# Side-chain changes in a minibinder against 7,8-dihydroneopterin aldolase

The target is 7,8-dihydroneopterin aldolase from a Gammaproteobacteria bacterium.

Target sequence: MKGEVLLEALEVKCIIGILSHERATPQRLLLDVVMNTDFSKAATSDEVVDAVNYAEVADQLKTLAVEHQFWLVEKLVTEACRLILDQHPAVDQVTVTARKPDIMAGSLVVGARLTMNRA

Starting binder: SNNYSASQLREILRELAVIRQSIVQQMLSVLAQVMKTHRQIKKAKKSGASKGKLQKLENRKAALEKRYMKLFARLAKVVAAEKAAREALAAQ

Modelled complex:
Amino acid sequence: MKGEVLLEALEVKCIIGILSHERATPQRLLLDVVMNTDFSKAATSDEVVDAVNYAEVADQLKTLAVEHQFWLVEKLVTEACRLILDQHPAVDQVTVTARKPDIMAGSLVVGARLTMNRA
Amino acid sequence: SNNYSASQLREILRELAVIRQSIVQQMLSVLAQVMKTHRQIKKAKKSGASKGKLQKLENRKAALEKRYMKLFARLAKVVAAEKAAREALAAQ
Repeated sequence: MKGEVLLEALEVKCIIGILSHERATPQRLLLDVVMNTDFSKAATSDEVVDAVNYAEVADQLKTLAVEHQFWLVEKLVTEACRLILDQHPAVDQVTVTARKPDIMAGSLVVGARLTMNRA
Repeated sequence: SNNYSASQLREILRELAVIRQSIVQQMLSVLAQVMKTHRQIKKAKKSGASKGKLQKLENRKAALEKRYMKLFARLAKVVAAEKAAREALAAQ
């Protein structure tokens, strides 16, 4: 039974981007995550241990973004996908979207999205 | 008190949208030039370019980033003016 576990609009304040002011001052980064997984066990047991721990995913992504101070959103989403697949074996495909909502005072939002499958 | 009619507020919003889009296009152009200059700096470092050439490229990048920040300040004022006009229109 294939399903999707979602994180939407996970907000992280972090260093991201190539501009000098971006390197000096944290900005808002919004993350969306779609984690494809089999719901069969969780749907049968109704037990938390049988589900993807999305709270742990959120914490891991916040730590990744803050600690690495990435230059490119493309690199950030790549490493985020790798981290999720590596740390959450029940996830067989993940899509991570990162958006910089403030870069043009809300007029234009830029970002990157990557879908990664378990090898 | 508000001196603008609904028709006047809608015209103001149309004019602000043109200005906003122009500023965004200029900012995208500046970002493209920053990226190009950034690549030039990396290539020059790998090829062992002189301190003078590297300084010239860094100065160009800094000037572009200063222009970006000036455009951002103008854009923020336009966005605030649009918000105010929309709020005044909604109060009609």

None of these binders has been made or assayed, so every structure and binding effect is a prediction.

## E65L+F72T

In the binder's second helix, Glu65 contacts target Leu19 and Ser20 and hydrogen-bonds to the serine's side chain and backbone, while Phe72 rests on target Ile103, Met104 and Ala105. With E65L+F72T, predicted affinity is much lower, and no reliable complex emerges. Leucine's side chain cannot form those hydrogen bonds, which may contribute.

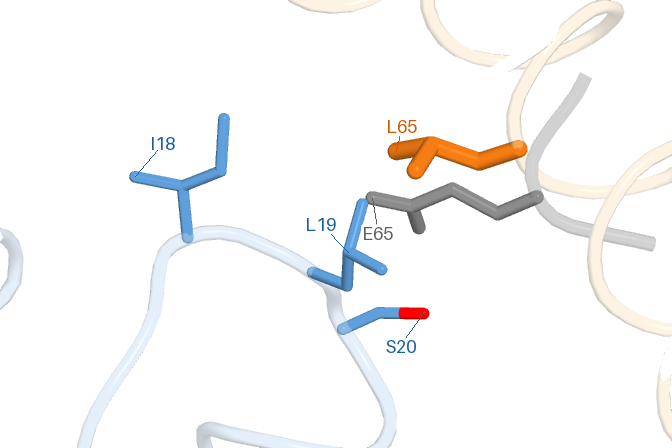
E65L beside target Ile18, Leu19 and Ser20, with the old side chain gray, the new one orange and target residues blue. Dashes in these pictures mark polar contacts in a single prediction; only those that persist from model to model count as bonds in the text.

## R20Y+L28Y

On the first helix, binder Arg20 touches target Ser107, and Leu28 meets target Met104 and Leu108. Two tyrosines here give far lower predicted affinity. The binding mode is uncertain, though a large ring may fit poorly in the leucine's place.

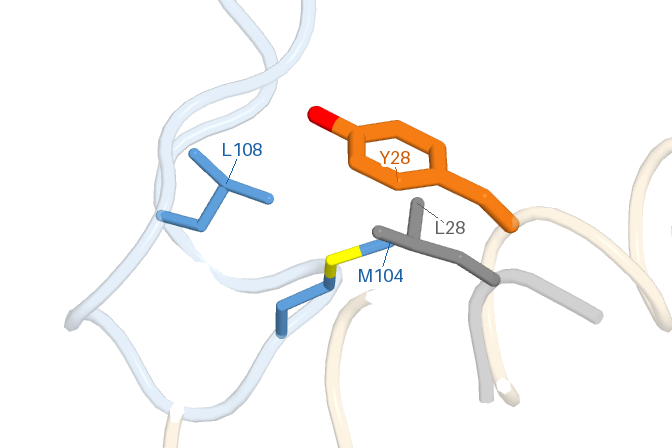
L28Y with target Met104 and Leu108.

## L28Y+L75M

The same tyrosine now accompanies a change to Leu75, which lies against target Met104, Ala105 and Ser107. Predicted affinity is lower, again without a dependable pose. Tyr28 is common to both losses, but neither isolates it.

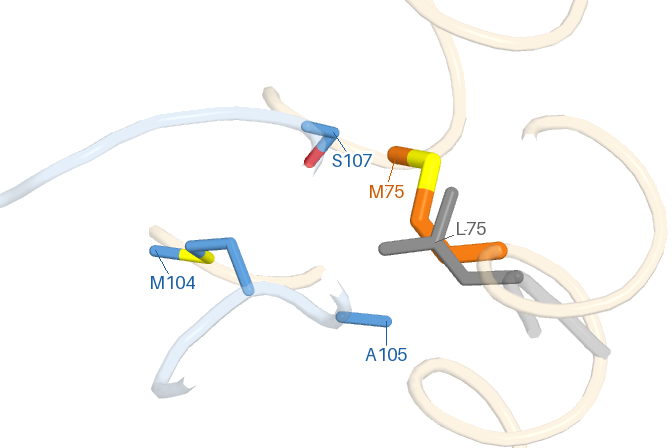
L75M with target Met104, Ala105 and Ser107.

## M35N+E65Q+F72M

Binder Met35 contacts target Ile18, and it changes along with the Ser20 partner Glu65 and the ring of Phe72. The variant has lower predicted affinity. Glutamine can still hydrogen-bond, but with the binder's placement unresolved, the cause is unclear.

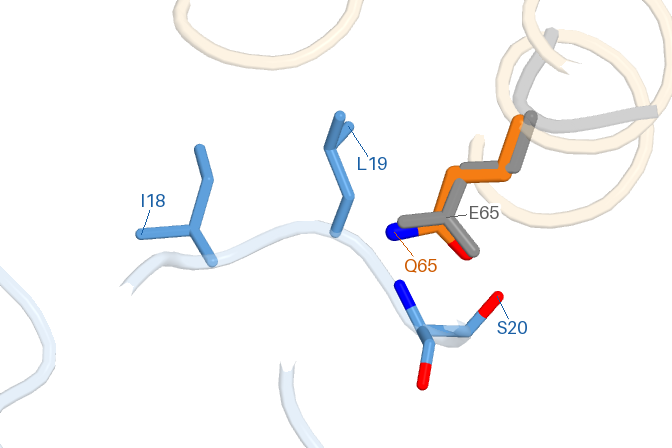
E65Q near target Ile18, Leu19 and Ser20.

## E65W+L75I+V79I

This round alters Glu65 at target Ser20, Leu75 at target Met104, and Val79, which grazes target Ala105 and Ser107. Predicted affinity falls sharply, and the model settles on no clear arrangement. Tryptophan may be too bulky for the polar contact with Ser20.

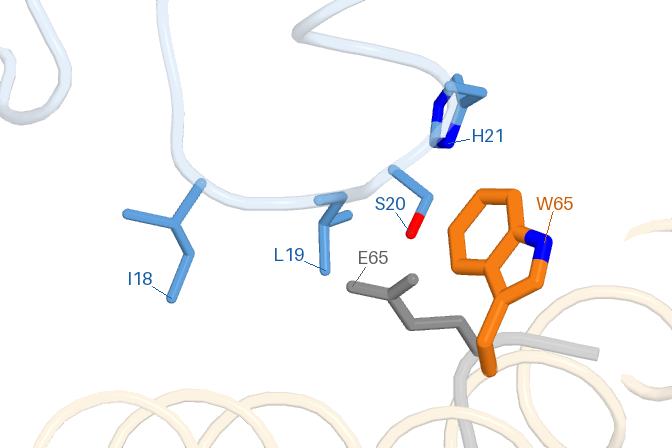
E65W beside target Ile18, Leu19, Ser20 and His21.

## M35E+E65N

Met35, against target Ile18, becomes glutamate, and Glu65, bonded to target Ser20, becomes asparagine. Predicted affinity is higher, and this design becomes the parent, the one on which further changes are made. Both new residues keep their predecessors' contacts, including the hydrogen bonds. In addition, binder Val34 reaches target Ile18, and His38 meets target Ile18 and Trp71. The shorter asparagine may let the helices sit closer, although either change could be responsible.

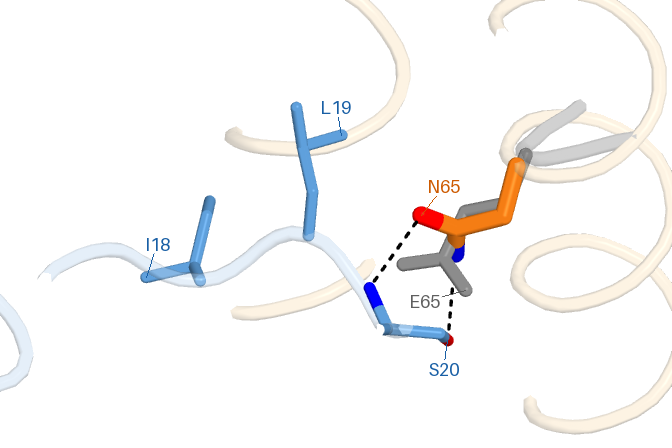
E65N beside target Ile18, Leu19 and Ser20.

## V34F+E35L+V79F

In the new parent, Val34 touches target Ile18 and Leu19, Glu35 touches Ile18, and Val79 brushes target Ala105. These larger or more hydrophobic replacements leave predicted affinity much lower. No trustworthy pose results, perhaps because two added rings crowd the interface.

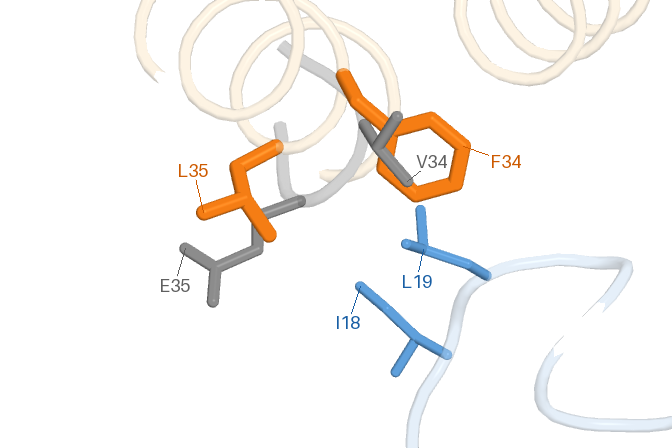
V34F+E35L with target Ile18 and Leu19.

## L31H+H38W

Binder Leu31 lies on target Leu19, and His38 on target Ile18 and Trp71. Predicted affinity is far lower for this pair, whose docking is uncertain. Histidine brings polarity to a hydrophobic contact, and tryptophan may be oversized.

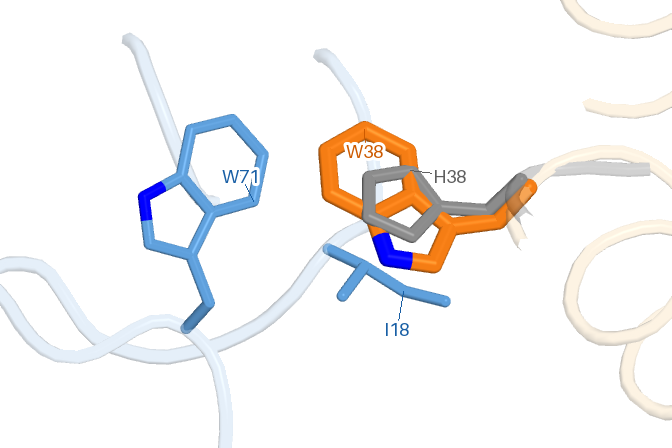
H38W, overlaid on the parent's pose, with target Ile18 and Trp71.

## M27F+L28N+V79I

Binder Met27 and Leu28 both press on target Met104, Leu28 also reaches Leu108, and Val79 skims Ala105. The three changes produce much lower predicted affinity and no well-defined complex. Asparagine is plausibly a poor partner for two nonpolar side chains.

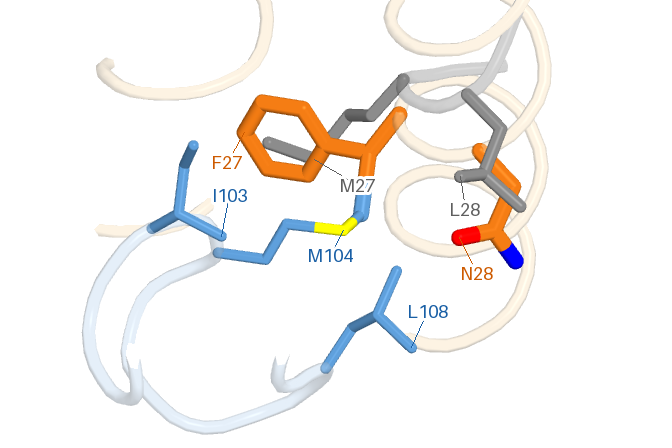
M27F+L28N near target Ile103, Met104 and Leu108.

## L28V+F72V

Valine replaces Leu28, on target Met104 and Leu108, and Phe72, on target Ile103, Met104 and Ala105. Predicted affinity is lower. Val28 retains only Met104, and Val72 makes no consistent contact, so reduced packing along this target loop is a likely cause.

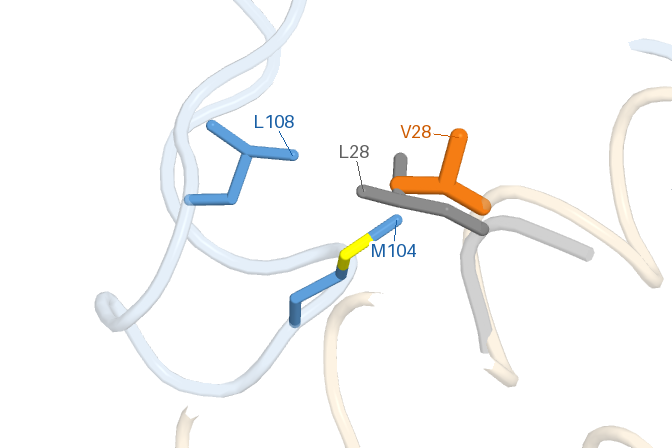
L28V with target Met104 and Leu108.

## V34I+E35M

Val34, touching target Ile18 and Leu19, gains a carbon, while Glu35, touching Ile18, reverts to methionine. The result is lower predicted affinity. Met35 keeps Ile18, but Ile34 holds only Leu19. Binder Val24, His38 and Asn65 also lose target Leu108, Trp71 and Leu19, respectively, suggesting that the whole binder shifts.

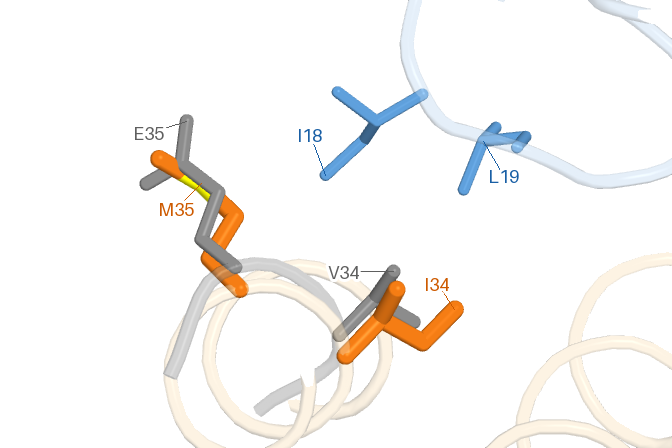
V34I+E35M with target Ile18 and Leu19.

## K42R+K61Y

Binder Lys42, on the first helix, has no persistent target contact, and Lys61, on the second, only grazes target Ile18. Predicted affinity is higher, and both changes are carried forward. Tyr61 hydrogen-bonds to the backbone of Ile18, whereas Arg42 still lacks a steady partner. The new bond is the likelier explanation, though the tyrosine is not tried alone.

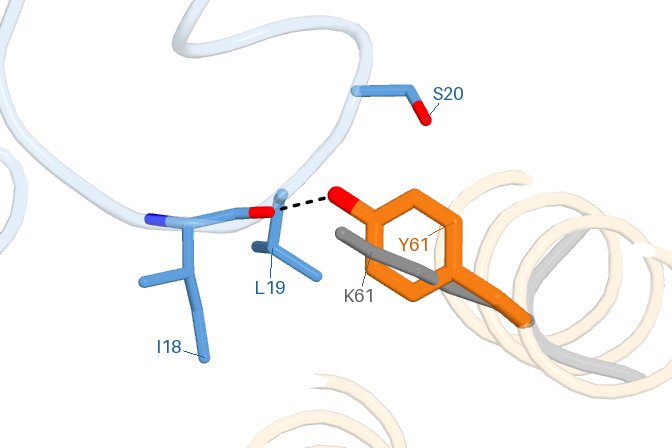
K61Y beside target Ile18, Leu19 and Ser20.

## H38F+F72D+L75I

His38 contacts target Ile18 and Trp71, while Phe72 and Leu75 together cover target Ile103, Met104, Ala105 and Ser107. This combination has higher predicted affinity and becomes the parent. Phe38 keeps both partners, and its nonpolar ring may suit them better. Asp72 only skims Met104 and Ala105, Ile75 retains Met104, and Val79 now rests on Ala105. Binder Val24 loses target Leu108, and Tyr68 loses a hydrogen bond to the target Ile103 backbone. The contacts do not explain why aspartate is tolerated, but the ring at 72 is evidently dispensable here.

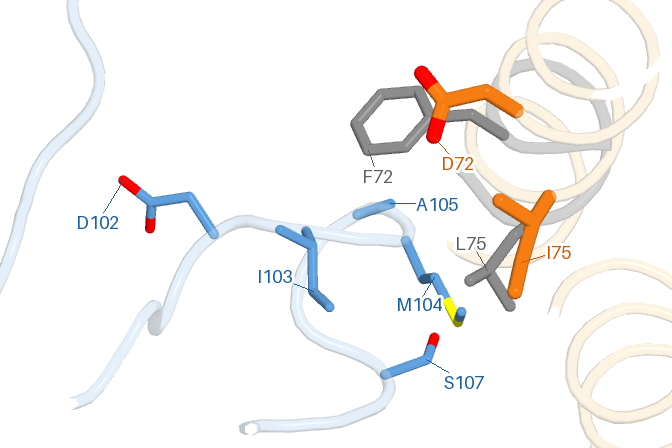
L75I+F72D along target Asp102, Ile103, Met104, Ala105 and Ser107.

## Y68F+I75L

Tyr68, lying on target Leu19 and His21, gives up its hydroxyl, and Ile75, on target Met104, returns to leucine. Predicted affinity is much lower. Phe68 keeps both partners and Leu75 adds Ala105, while Val79 loses Ala105 and Val24 trades Met104 for Leu108. These modest shifts hardly account for so large a drop, and the tyrosine's bond to Ile103 is already absent in the parent.

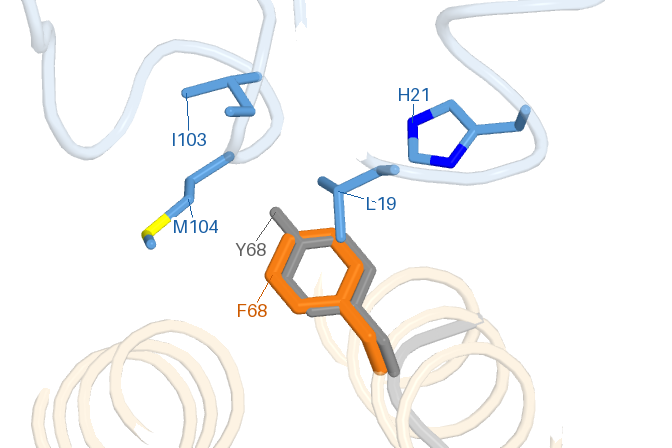
Y68F among target Leu19, His21, Ile103 and Met104.

## V34I+Y68R+M69L

Binder Val34 and Tyr68 contact target Leu19, and Tyr68 and Met69 contact target His21. Changing all three yields far lower predicted affinity, with no credible pose. A charged, flexible arginine may substitute poorly for the ring beside Leu19.

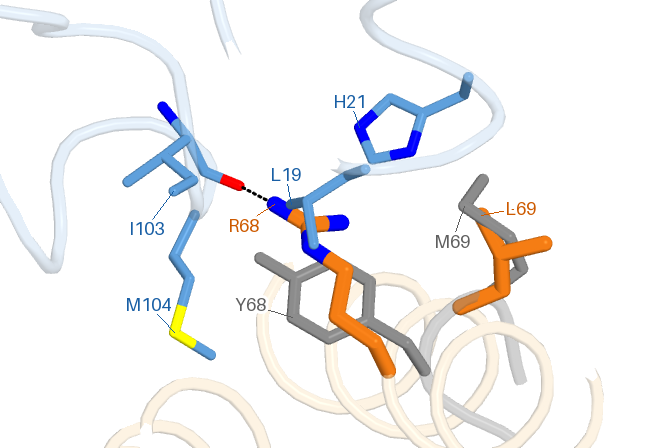
Y68R+M69L near target Leu19, His21, Ile103 and Met104.

## L31R+V34A

Binder Leu31 and Val34 both lie against target Leu19. Predicted affinity drops steeply, and the complex cannot be modelled with confidence. Adding charge while trimming a neighboring side chain probably disrupts the hydrophobic cover on Leu19.

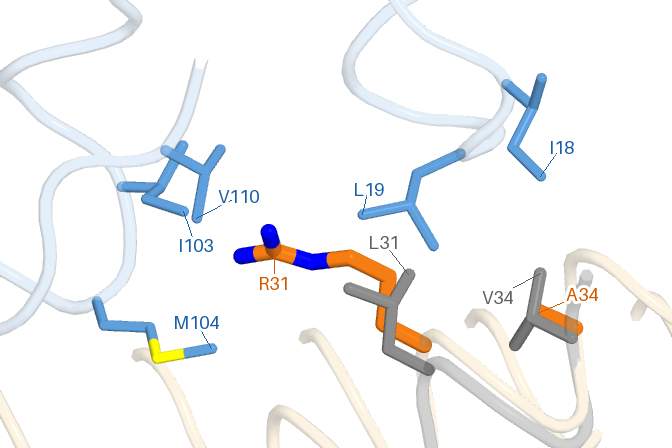
L31R+V34A, overlaid on the parent's pose, with target Ile18, Leu19, Ile103, Met104 and Val110.

## L28F+F38M+M69L

In the parent, Leu28 meets target Met104 and Leu108, Phe38 meets Ile18 and Trp71, and Met69 meets His21. Predicted affinity for the variant is much lower. Phe28 adds target Val110 and Leu69 keeps His21, but Met38 loses Ile18 and Val79 loses Ala105. The extra contact apparently cannot offset those losses.

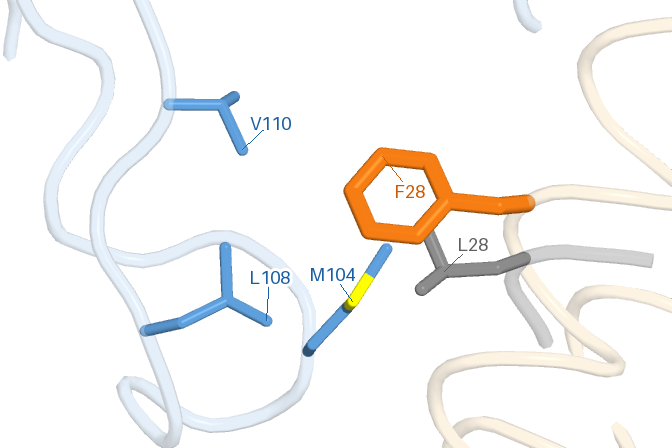
L28F with target Met104, Leu108 and Val110.

## F38M+R42W

Phe38 bridges target Ile18 and Trp71, and Arg42 now lightly touches Trp71. Their replacement gives far lower predicted affinity. Met38 again keeps only Trp71, and Trp42 finds no lasting partner. The repeated loss of Ile18 suggests that methionine spans this site less well than phenylalanine.

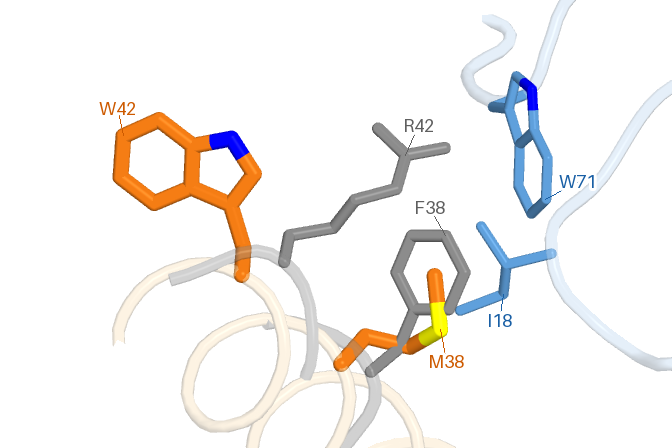
F38M+R42W with target Ile18 and Trp71.

## V34F+F38M

A ring replaces Val34, on target Leu19, as methionine replaces Phe38, on target Ile18 and Trp71. Predicted affinity is much lower, and the pose is unresolved. Both changes have appeared only in weakened variants, so crowding at 34 and poorer packing at 38 may each contribute.

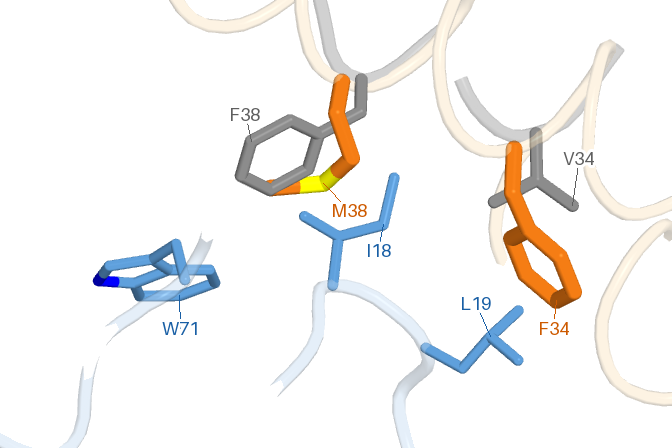
V34F+F38M, overlaid on the parent's pose, with target Ile18, Leu19 and Trp71.

## The final design

The best design carries M35E+H38F+K42R+K61Y+E65N+F72D+L75I. Its predicted affinity is much higher than that of the starting binder, and its interface is modelled with confidence.

Final binder: SNNYSASQLREILRELAVIRQSIVQQMLSVLAQVEKTFRQIRKAKKSGASKGKLQKLENRYAALNKRYMKLDARIAKVVAAEKAAREALAAQ

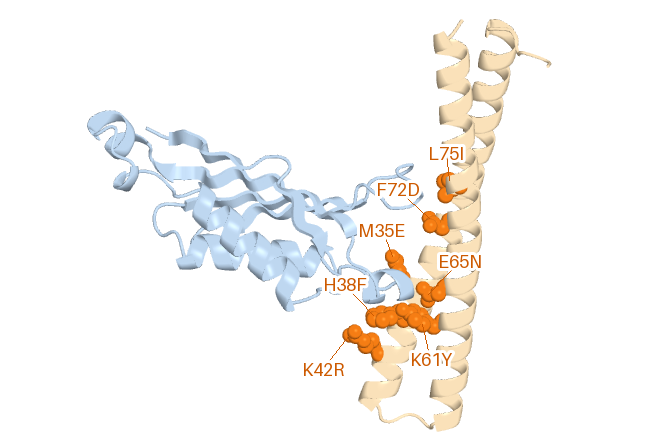
The final complex, with the target pale blue, the binder pale orange and side chains that differ from the start as orange spheres.

## What the target wants from a binder

The predictions favor hydrophobic cover on two target regions, Ile18 to His21 with nearby Trp71, and the loop around Met104. Because every round combines changes, the preferences at single positions remain inferences.

In the first region, binder Leu31 and Val34 supply aliphatic packing on Leu19, Phe38 spans Ile18 and Trp71, Tyr68 lies on Leu19 and His21, and Met69 adjoins His21. Polar groups are favored where they meet the target backbone, with Tyr61 bonding to Ile18 and the short Asn65 to Ser20. Glutamate serves at 35, beside Ile18.

In the second, binder Val24, Met27, Leu28 and Ile75 surround Met104 with medium-sized nonpolar side chains. Leu28 also reaches Leu108, Val79 covers Ala105, and Arg20 touches Ser107. Position 72 can accept aspartate, at least alongside Phe38 and Ile75.

The predictions disfavor variants with polar or charged residues at 31, large hydrophobic residues at 65, methionine or tryptophan at 38, or any of the replacements tried for Leu28, Val34, Tyr68 and Val79. Added bulk is no dependable route to higher predicted affinity, which seems to rest on close fit and well-placed hydrogen bonds.